Nanobody substitutions against clostridial HPr

The target was the phosphocarrier protein HPr from Clostridia.

Target sequence: MVSEKVIVLNPTGLHARPAAQLIKTAAQFKSHIIISKDNQQGSAKSLIALLGLGIRQGTEITVMAEGPDEEDALSSLIELIRSGFGELKSY

Starting nanobody, numbered sequentially along the chain: QVQLVESGGGLVQAGGSLRLSCAASGFSGPIHVMAWYRQAPGKEREWVAAIVISTDIPKYADSVKGRFTISRDNAKNTVYLQMNSLKPEDTAVYYCYVEPKNTYWGQGTQVTVSA

Computed backbone of the complex, before any changes:
Amino acid sequence: MVSEKVIVLNPTGLHARPAAQLIKTAAQFKSHIIISKDNQQGSAKSLIALLGLGIRQGTEITVMAEGPDEEDALSSLIELIRSGFGELKSY
Amino acid sequence: QVQLVESGGGLVQAGGSLRLSCAASGFSGPIHVMAWYRQAPGKEREWVAAIVISTDIPKYADSVKGRFTISRDNAKNTVYLQMNSLKPEDTAVYYCYVEPKNTYWGQGTQVTVSA
Repeated sequence: MVSEKVIVLNPTGLHARPAAQLIKTAAQFKSHIIISKDNQQGSAKSLIALLGLGIRQGTEITVMAEGPDEEDALSSLIELIRSGFGELKSY
Repeated sequence: QVQLVESGGGLVQAGGSLRLSCAASGFSGPIHVMAWYRQAPGKEREWVAAIVISTDIPKYADSVKGRFTISRDNAKNTVYLQMNSLKPEDTAVYYCYVEPKNTYWGQGTQVTVSA
């Protein structure tokens, strides 16, 4: 199992569209992937679970991956989150 | 060993200014994000501002936009928060946050804004 913490910086947080992007990326991997905020967790492959976490801009989350492709899964999800789901301006 | 050294807090009247700084050292890899959070008594910690190191793009919480400016020293791992037009609502302990692969938090610096 591997994990990494990351701050969500895009304006909409993990609302419907960014959550759908995260799910699409997570679905490419065989690993079990969990998003954690404080004491609450949800599968990165479940829209209802992700929306239920209430992740906004500025929220620190933990991404955890366990499985045969866990390192690749973690790396890909962290990069997607750190990029801001295409919502960060370069100005 | 990782060290975060925060400074610049204090007591100021409403409308005043303070400049916080946080010097980060002891990291073995690149730093991706530097940020400030704050926590008022009896409230949850809230995000204030962040700067993405690779791009120098600043981001701000709505409550501080136009009043606070996050910046960094290009030559060293130091982040600053210029806080202008301070309000009593800004009273909190301000925490430095640094994001390499593992995240690190400072011990906090108190900011008190009197009416």

All structures and outcomes described here are model predictions, and none was measured in an experiment.

Round 1 tried V52L in the binder's CDR2, where Val52 only grazed the target's Leu9. Computed binding was essentially unchanged, so the starting sequence remained the working design. The longer leucine settled against target Leu9 and Leu88, but binder Tyr97 stopped packing on target Glu60, and the gain and loss may have cancelled.

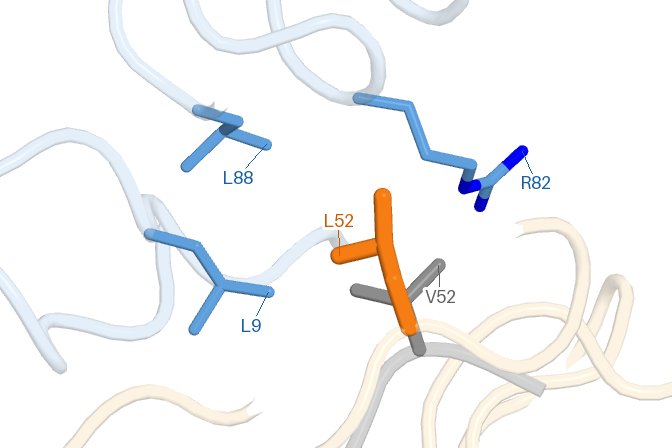
V52L near target Leu9, Arg82 and Leu88, with the old side chain in gray, the new one in orange and target residues in blue. The close-ups each come from a single predicted structure, whose polar contacts are dashed; some don't hold up in repeat predictions, and the text doesn't count them.

Round 2 made V33T in CDR1, where the valine lay against the target's Ile7 and Leu9. The variant came out level in the prediction and was not kept. Threonine held on to Ile7 but not Leu9, and binder Lys101 lost touch with target Glu4. Its valine-like size probably made the polar group tolerable.

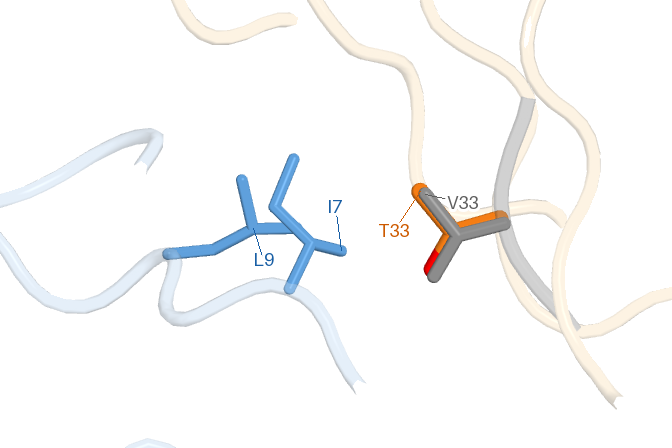
V33T with target Ile7 and Leu9.

In round 3, I57T replaced a CDR2 isoleucine that rested on Ser90, near the target's C-terminus. Computed binding hardly moved, and isoleucine stayed. Threonine only brushed Ser90, which suggested that this contact contributed little.

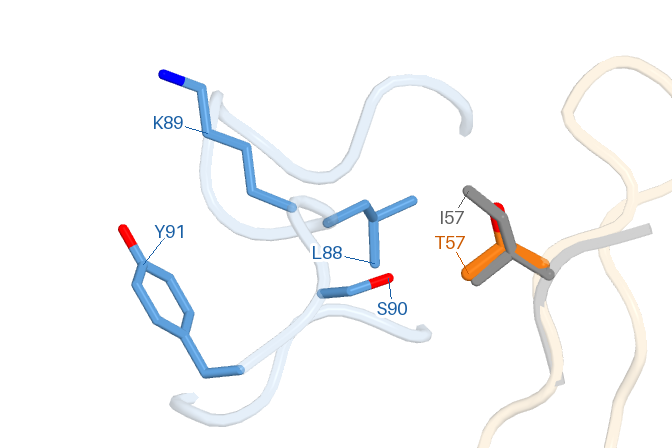
I57T beside target residues Leu88 to Tyr91.

Round 4 tested H32W in CDR1, where the histidine leaned on Arg82 in a target helix. The variant came out behind in the prediction and was dropped. It had no reliably modelled pose, so a poor fit of the larger ring beside the arginine was only a guess.

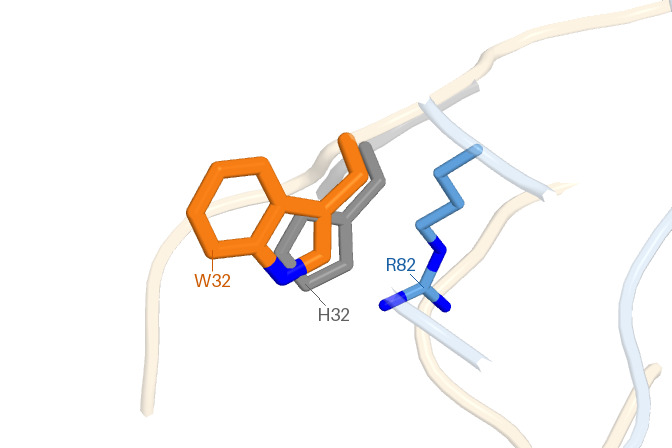
H32W with target Arg82.

Round 5 returned to binder Ile57 and its contact with target Ser90, this time with I57L. The prediction did not separate it from the working design, which was retained. Leucine made only glancing contact with target Leu88, and the position again seemed permissive at this stage.

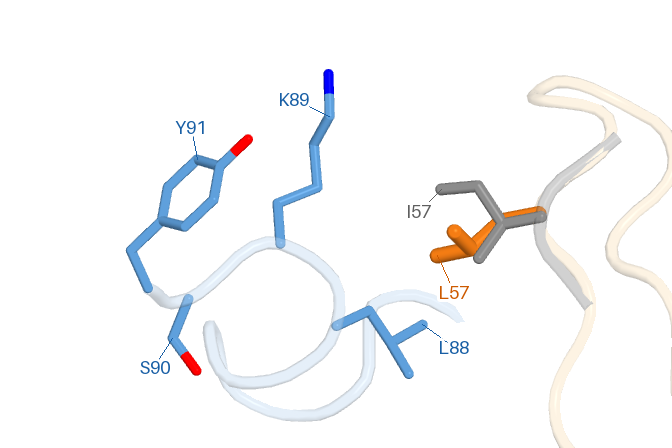
I57L beside target residues Leu88 to Tyr91.

V33F, in round 6, put an aromatic ring in place of the binder valine that touched target Ile7 and Leu9. Computed binding went down sharply, and the substitution was discarded. No convincing complex emerged, probably because the ring was too large for the space over these two side chains.

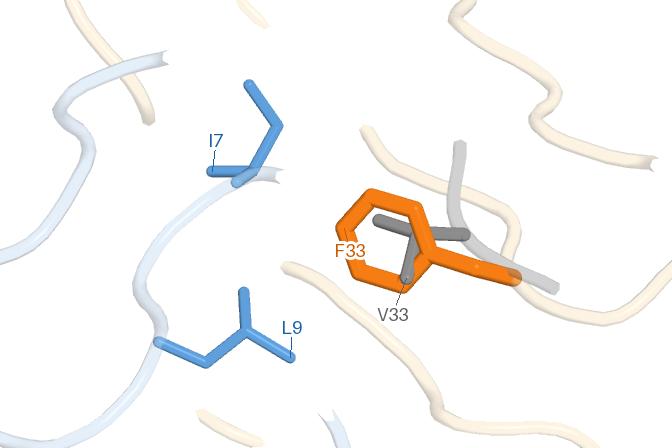
V33F with target Ile7 and Leu9.

Round 7 made K101R in CDR3, where the lysine lay along Glu4 on a target strand. The variant came out ahead in the prediction and became the working design. Arginine formed a salt bridge with target Glu60 and packed against target Lys5, despite their like charges. Its broad guanidinium group suits pairing with a carboxylate, and that pairing plausibly outweighed the repulsion.

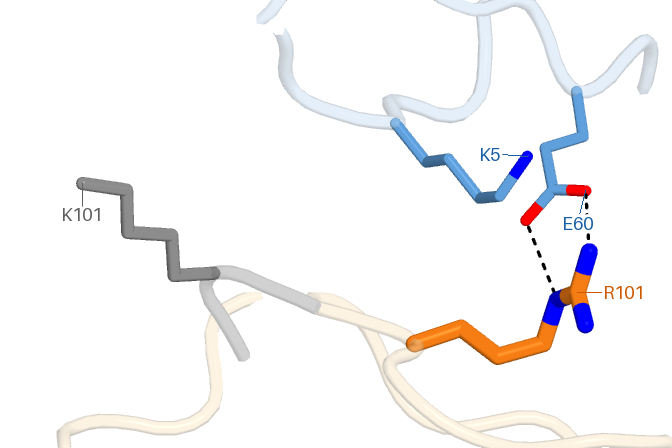
K101R with target Lys5 and Glu60, the old binder laid onto the new pose.

In round 8, V33I added a methyl group to the binder side chain facing target Ile7 and Leu9. Computed binding went down, so valine stayed. Isoleucine touched the same residues, but neighboring binder His32 lost a hydrogen bond to target Arg82. Even a little extra bulk may have shifted CDR1, which fitted the earlier results with threonine and phenylalanine.

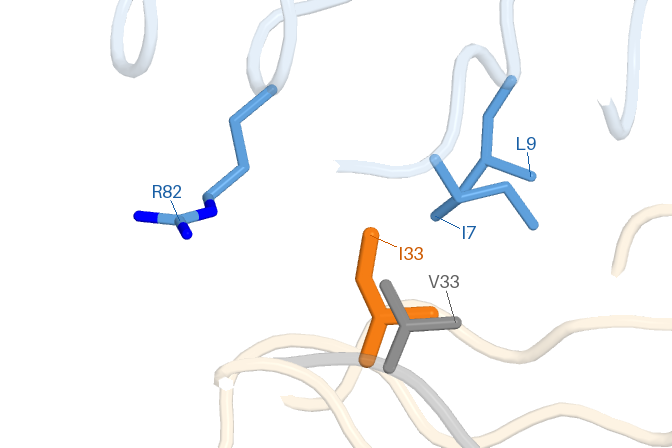
V33I with target Ile7, Leu9 and Arg82.

Round 9 tried E99W in CDR3. The glutamate packed against target Val6, hydrogen-bonded to the backbone of Ile7 and formed a salt bridge with Arg82. The variant fell far behind in the prediction and was set aside. It could not be placed on the target with confidence, possibly because tryptophan lacks the carboxylate that linked the target's strand and helix.

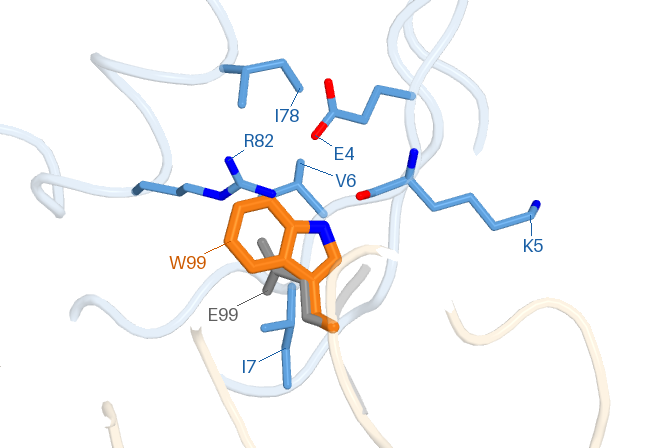
E99W laid onto the earlier design's pose, with target Val6, Ile7 and Arg82 among the residues drawn.

Round 10 made P58T in CDR2, at a proline with no lasting contact with the target. Computed binding went up, and the substitution joined K101R in the working design. Threonine had no stable contact either, but adjacent binder Ile57 now packed on target Leu88. The effect was presumably indirect, with the loss of proline's ring letting the backbone adjust.

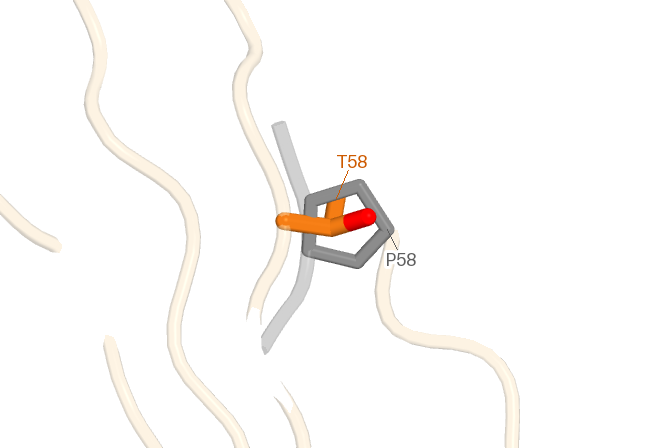
P58T, with no target residue close enough to be drawn.

Y97H followed in round 11. This CDR3 tyrosine lay against target Ile7 and Glu60 and hydrogen-bonded to the glutamate. Histidine came out well behind in the prediction and was not adopted. The model found no dependable pose, and one possible reason was that a more polar ring made a poor partner for Ile7.

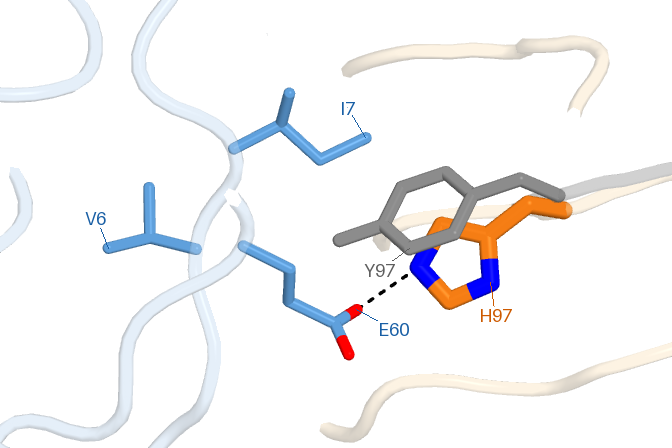
Y97H with target Val6, Ile7 and Glu60.

Round 12 applied I57T to the updated working design, in which binder Ile57 rested on target Leu88 and Lys89. Computed binding went down, and isoleucine was retained. Threonine made only slight contact with Leu88. The same substitution had been neutral in round 3, but the isoleucine now seemed to have useful hydrophobic packing to lose.

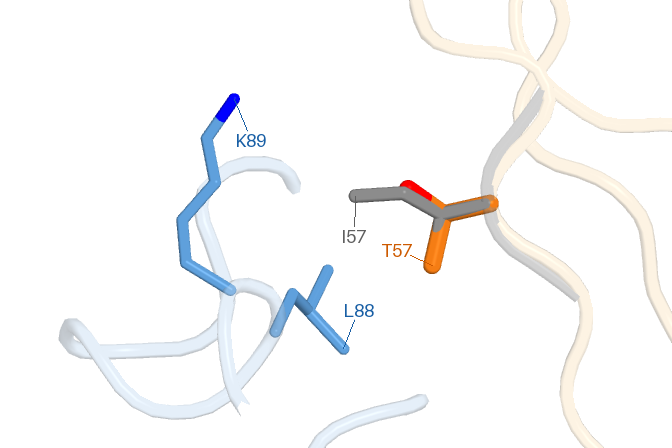
I57T with target Leu88 and Lys89.

Round 13 tested A50Y in CDR2, where the alanine sat against target Leu9. The prediction put the variant far behind, and it was abandoned. No trustworthy pose was obtained. A site where a methyl group already reached the target likely had no room for a phenol ring.

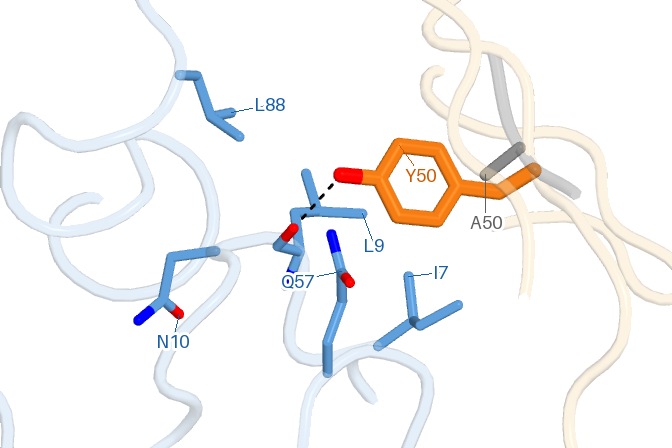
A50Y with target Ile7, Leu9, Asn10, Gln57 and Leu88.

In round 14, Y97L replaced the binder tyrosine that contacted target Ile7 and hydrogen-bonded to Glu60. Computed binding went up by a large margin, and the substitution entered the working design alongside K101R/P58T. Leucine touched only Ile7, and the surrounding contacts rearranged. Binder Arg101 moved away from the like-charged target Lys5 and onto Glu4. Binder Asn102 also met Glu4 and hydrogen-bonded to the Lys5 backbone, while binder Tyr37 lost its packing on Ile7.

The tyrosine's hydrogen bond was evidently dispensable. Given the histidine result, shrinking the side chain was not enough, and a compact nonpolar one probably covered Ile7 while letting CDR3 settle along the target strand.

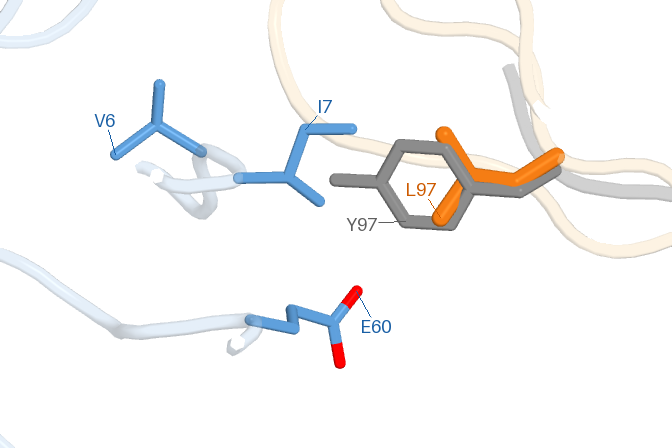
Y97L with target Val6, Ile7 and Glu60.

Round 15 made E99L, replacing the binder glutamate that touched target Val6, the Ile7 backbone and Arg82. Computed binding dropped steeply, so glutamate stayed. Leucine lay along target Lys5, Val6 and Ile7, but the hydrogen bond and salt bridge were gone. Binder Arg101 gained hydrogen bonds to the backbone of target Ser3 and Lys5, and binder Thr103 reached target Glu60. Meanwhile, binder Val33 left Ile7 and binder Asn102 lost its hold on Glu4 and Lys5. Together with round 9, this suggested that nonpolar packing could not replace the carboxylate.

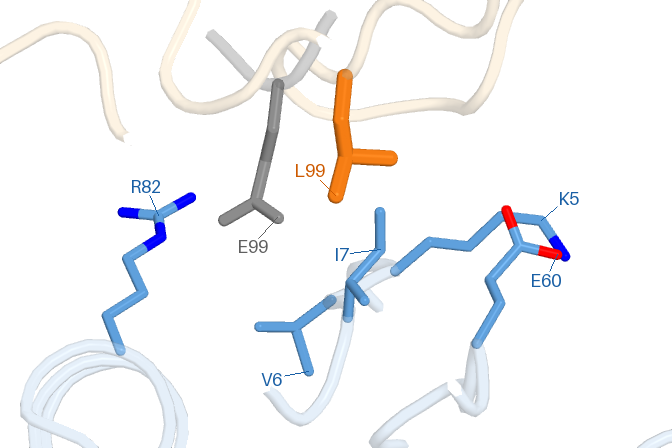
E99L with target Lys5, Val6, Ile7, Glu60 and Arg82.

Round 16 tried T58A, at the CDR2 threonine that had no consistent target contact. The two came out even in the prediction, and threonine was kept. Alanine also stayed clear of the target, supporting the idea that round 10 owed more to removing proline than to adding threonine.

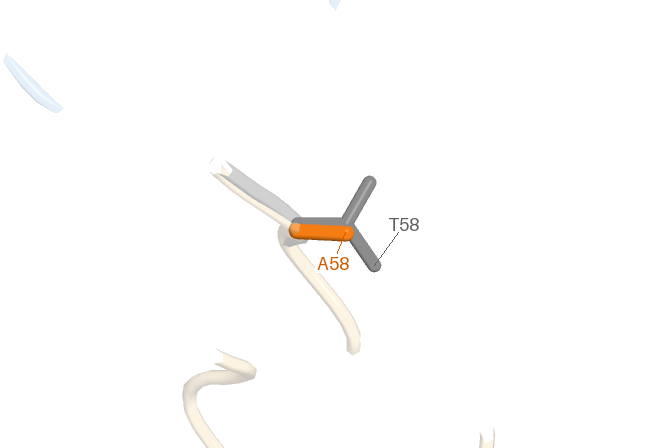
T58A, with no target residue near enough to be drawn.

Round 17 tested H32W on the current working design, where binder His32 both packed against target Arg82 and hydrogen-bonded to it. The variant came out far behind in the prediction and was rejected. As in round 4, its pose was too uncertain to interpret. The larger penalty may have reflected the loss of the histidine's hydrogen bond.

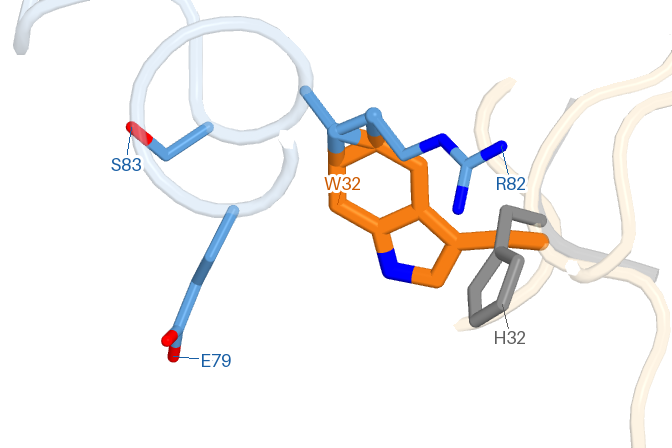
H32W with target Glu79, Arg82 and Ser83.

The best design overall carried P58T/Y97L/K101R. It came out far ahead of the starting nanobody in the prediction, and its interface was modelled with confidence.

Final sequence: QVQLVESGGGLVQAGGSLRLSCAASGFSGPIHVMAWYRQAPGKEREWVAAIVISTDITKYADSVKGRFTISRDNAKNTVYLQMNSLKPEDTAVYYCLVEPRNTYWGQGTQVTVSA

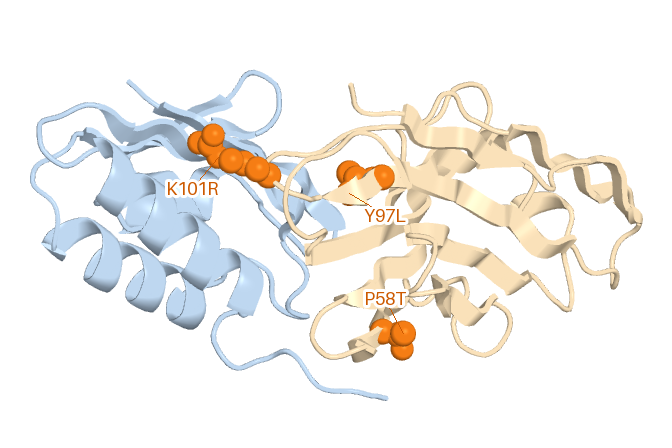
The final complex, with the target in pale blue, the binder in pale orange and the side chains that differ from the start as orange spheres.

On the target's hydrophobic Ile7 and Leu9, the predictions favored compact binder side chains: a valine-sized residue at 33, alanine at 50 and leucine at 97. Framework Trp47 also covered target Leu9, Gln57 and Gly58, and framework Tyr37 hydrogen-bonded to the Gly58 backbone, though neither was varied. Near the target's Leu88 and Lys89, the preference was for a hydrophobic residue such as isoleucine at binder position 57, followed by threonine or alanine in place of proline at 58.

Around this patch, the predictions favored matched polar partners. Target Arg82 was held by binder His32, the backbone of Pro100 and the carboxylate of Glu99, which also bonded to the target's Ile7 backbone. Arginine was preferred over lysine at binder position 101 and ended in a salt bridge with target Glu4. Binder Asn102 bonded to the target's Lys5 backbone, and binder Thr103 and Trp105 to target Glu60, although these positions were not tested. The changes to avoid, by the same predictions, were extra bulk at binder positions 32, 33 and 50, histidine at 97, and a hydrophobic replacement for the glutamate at 99.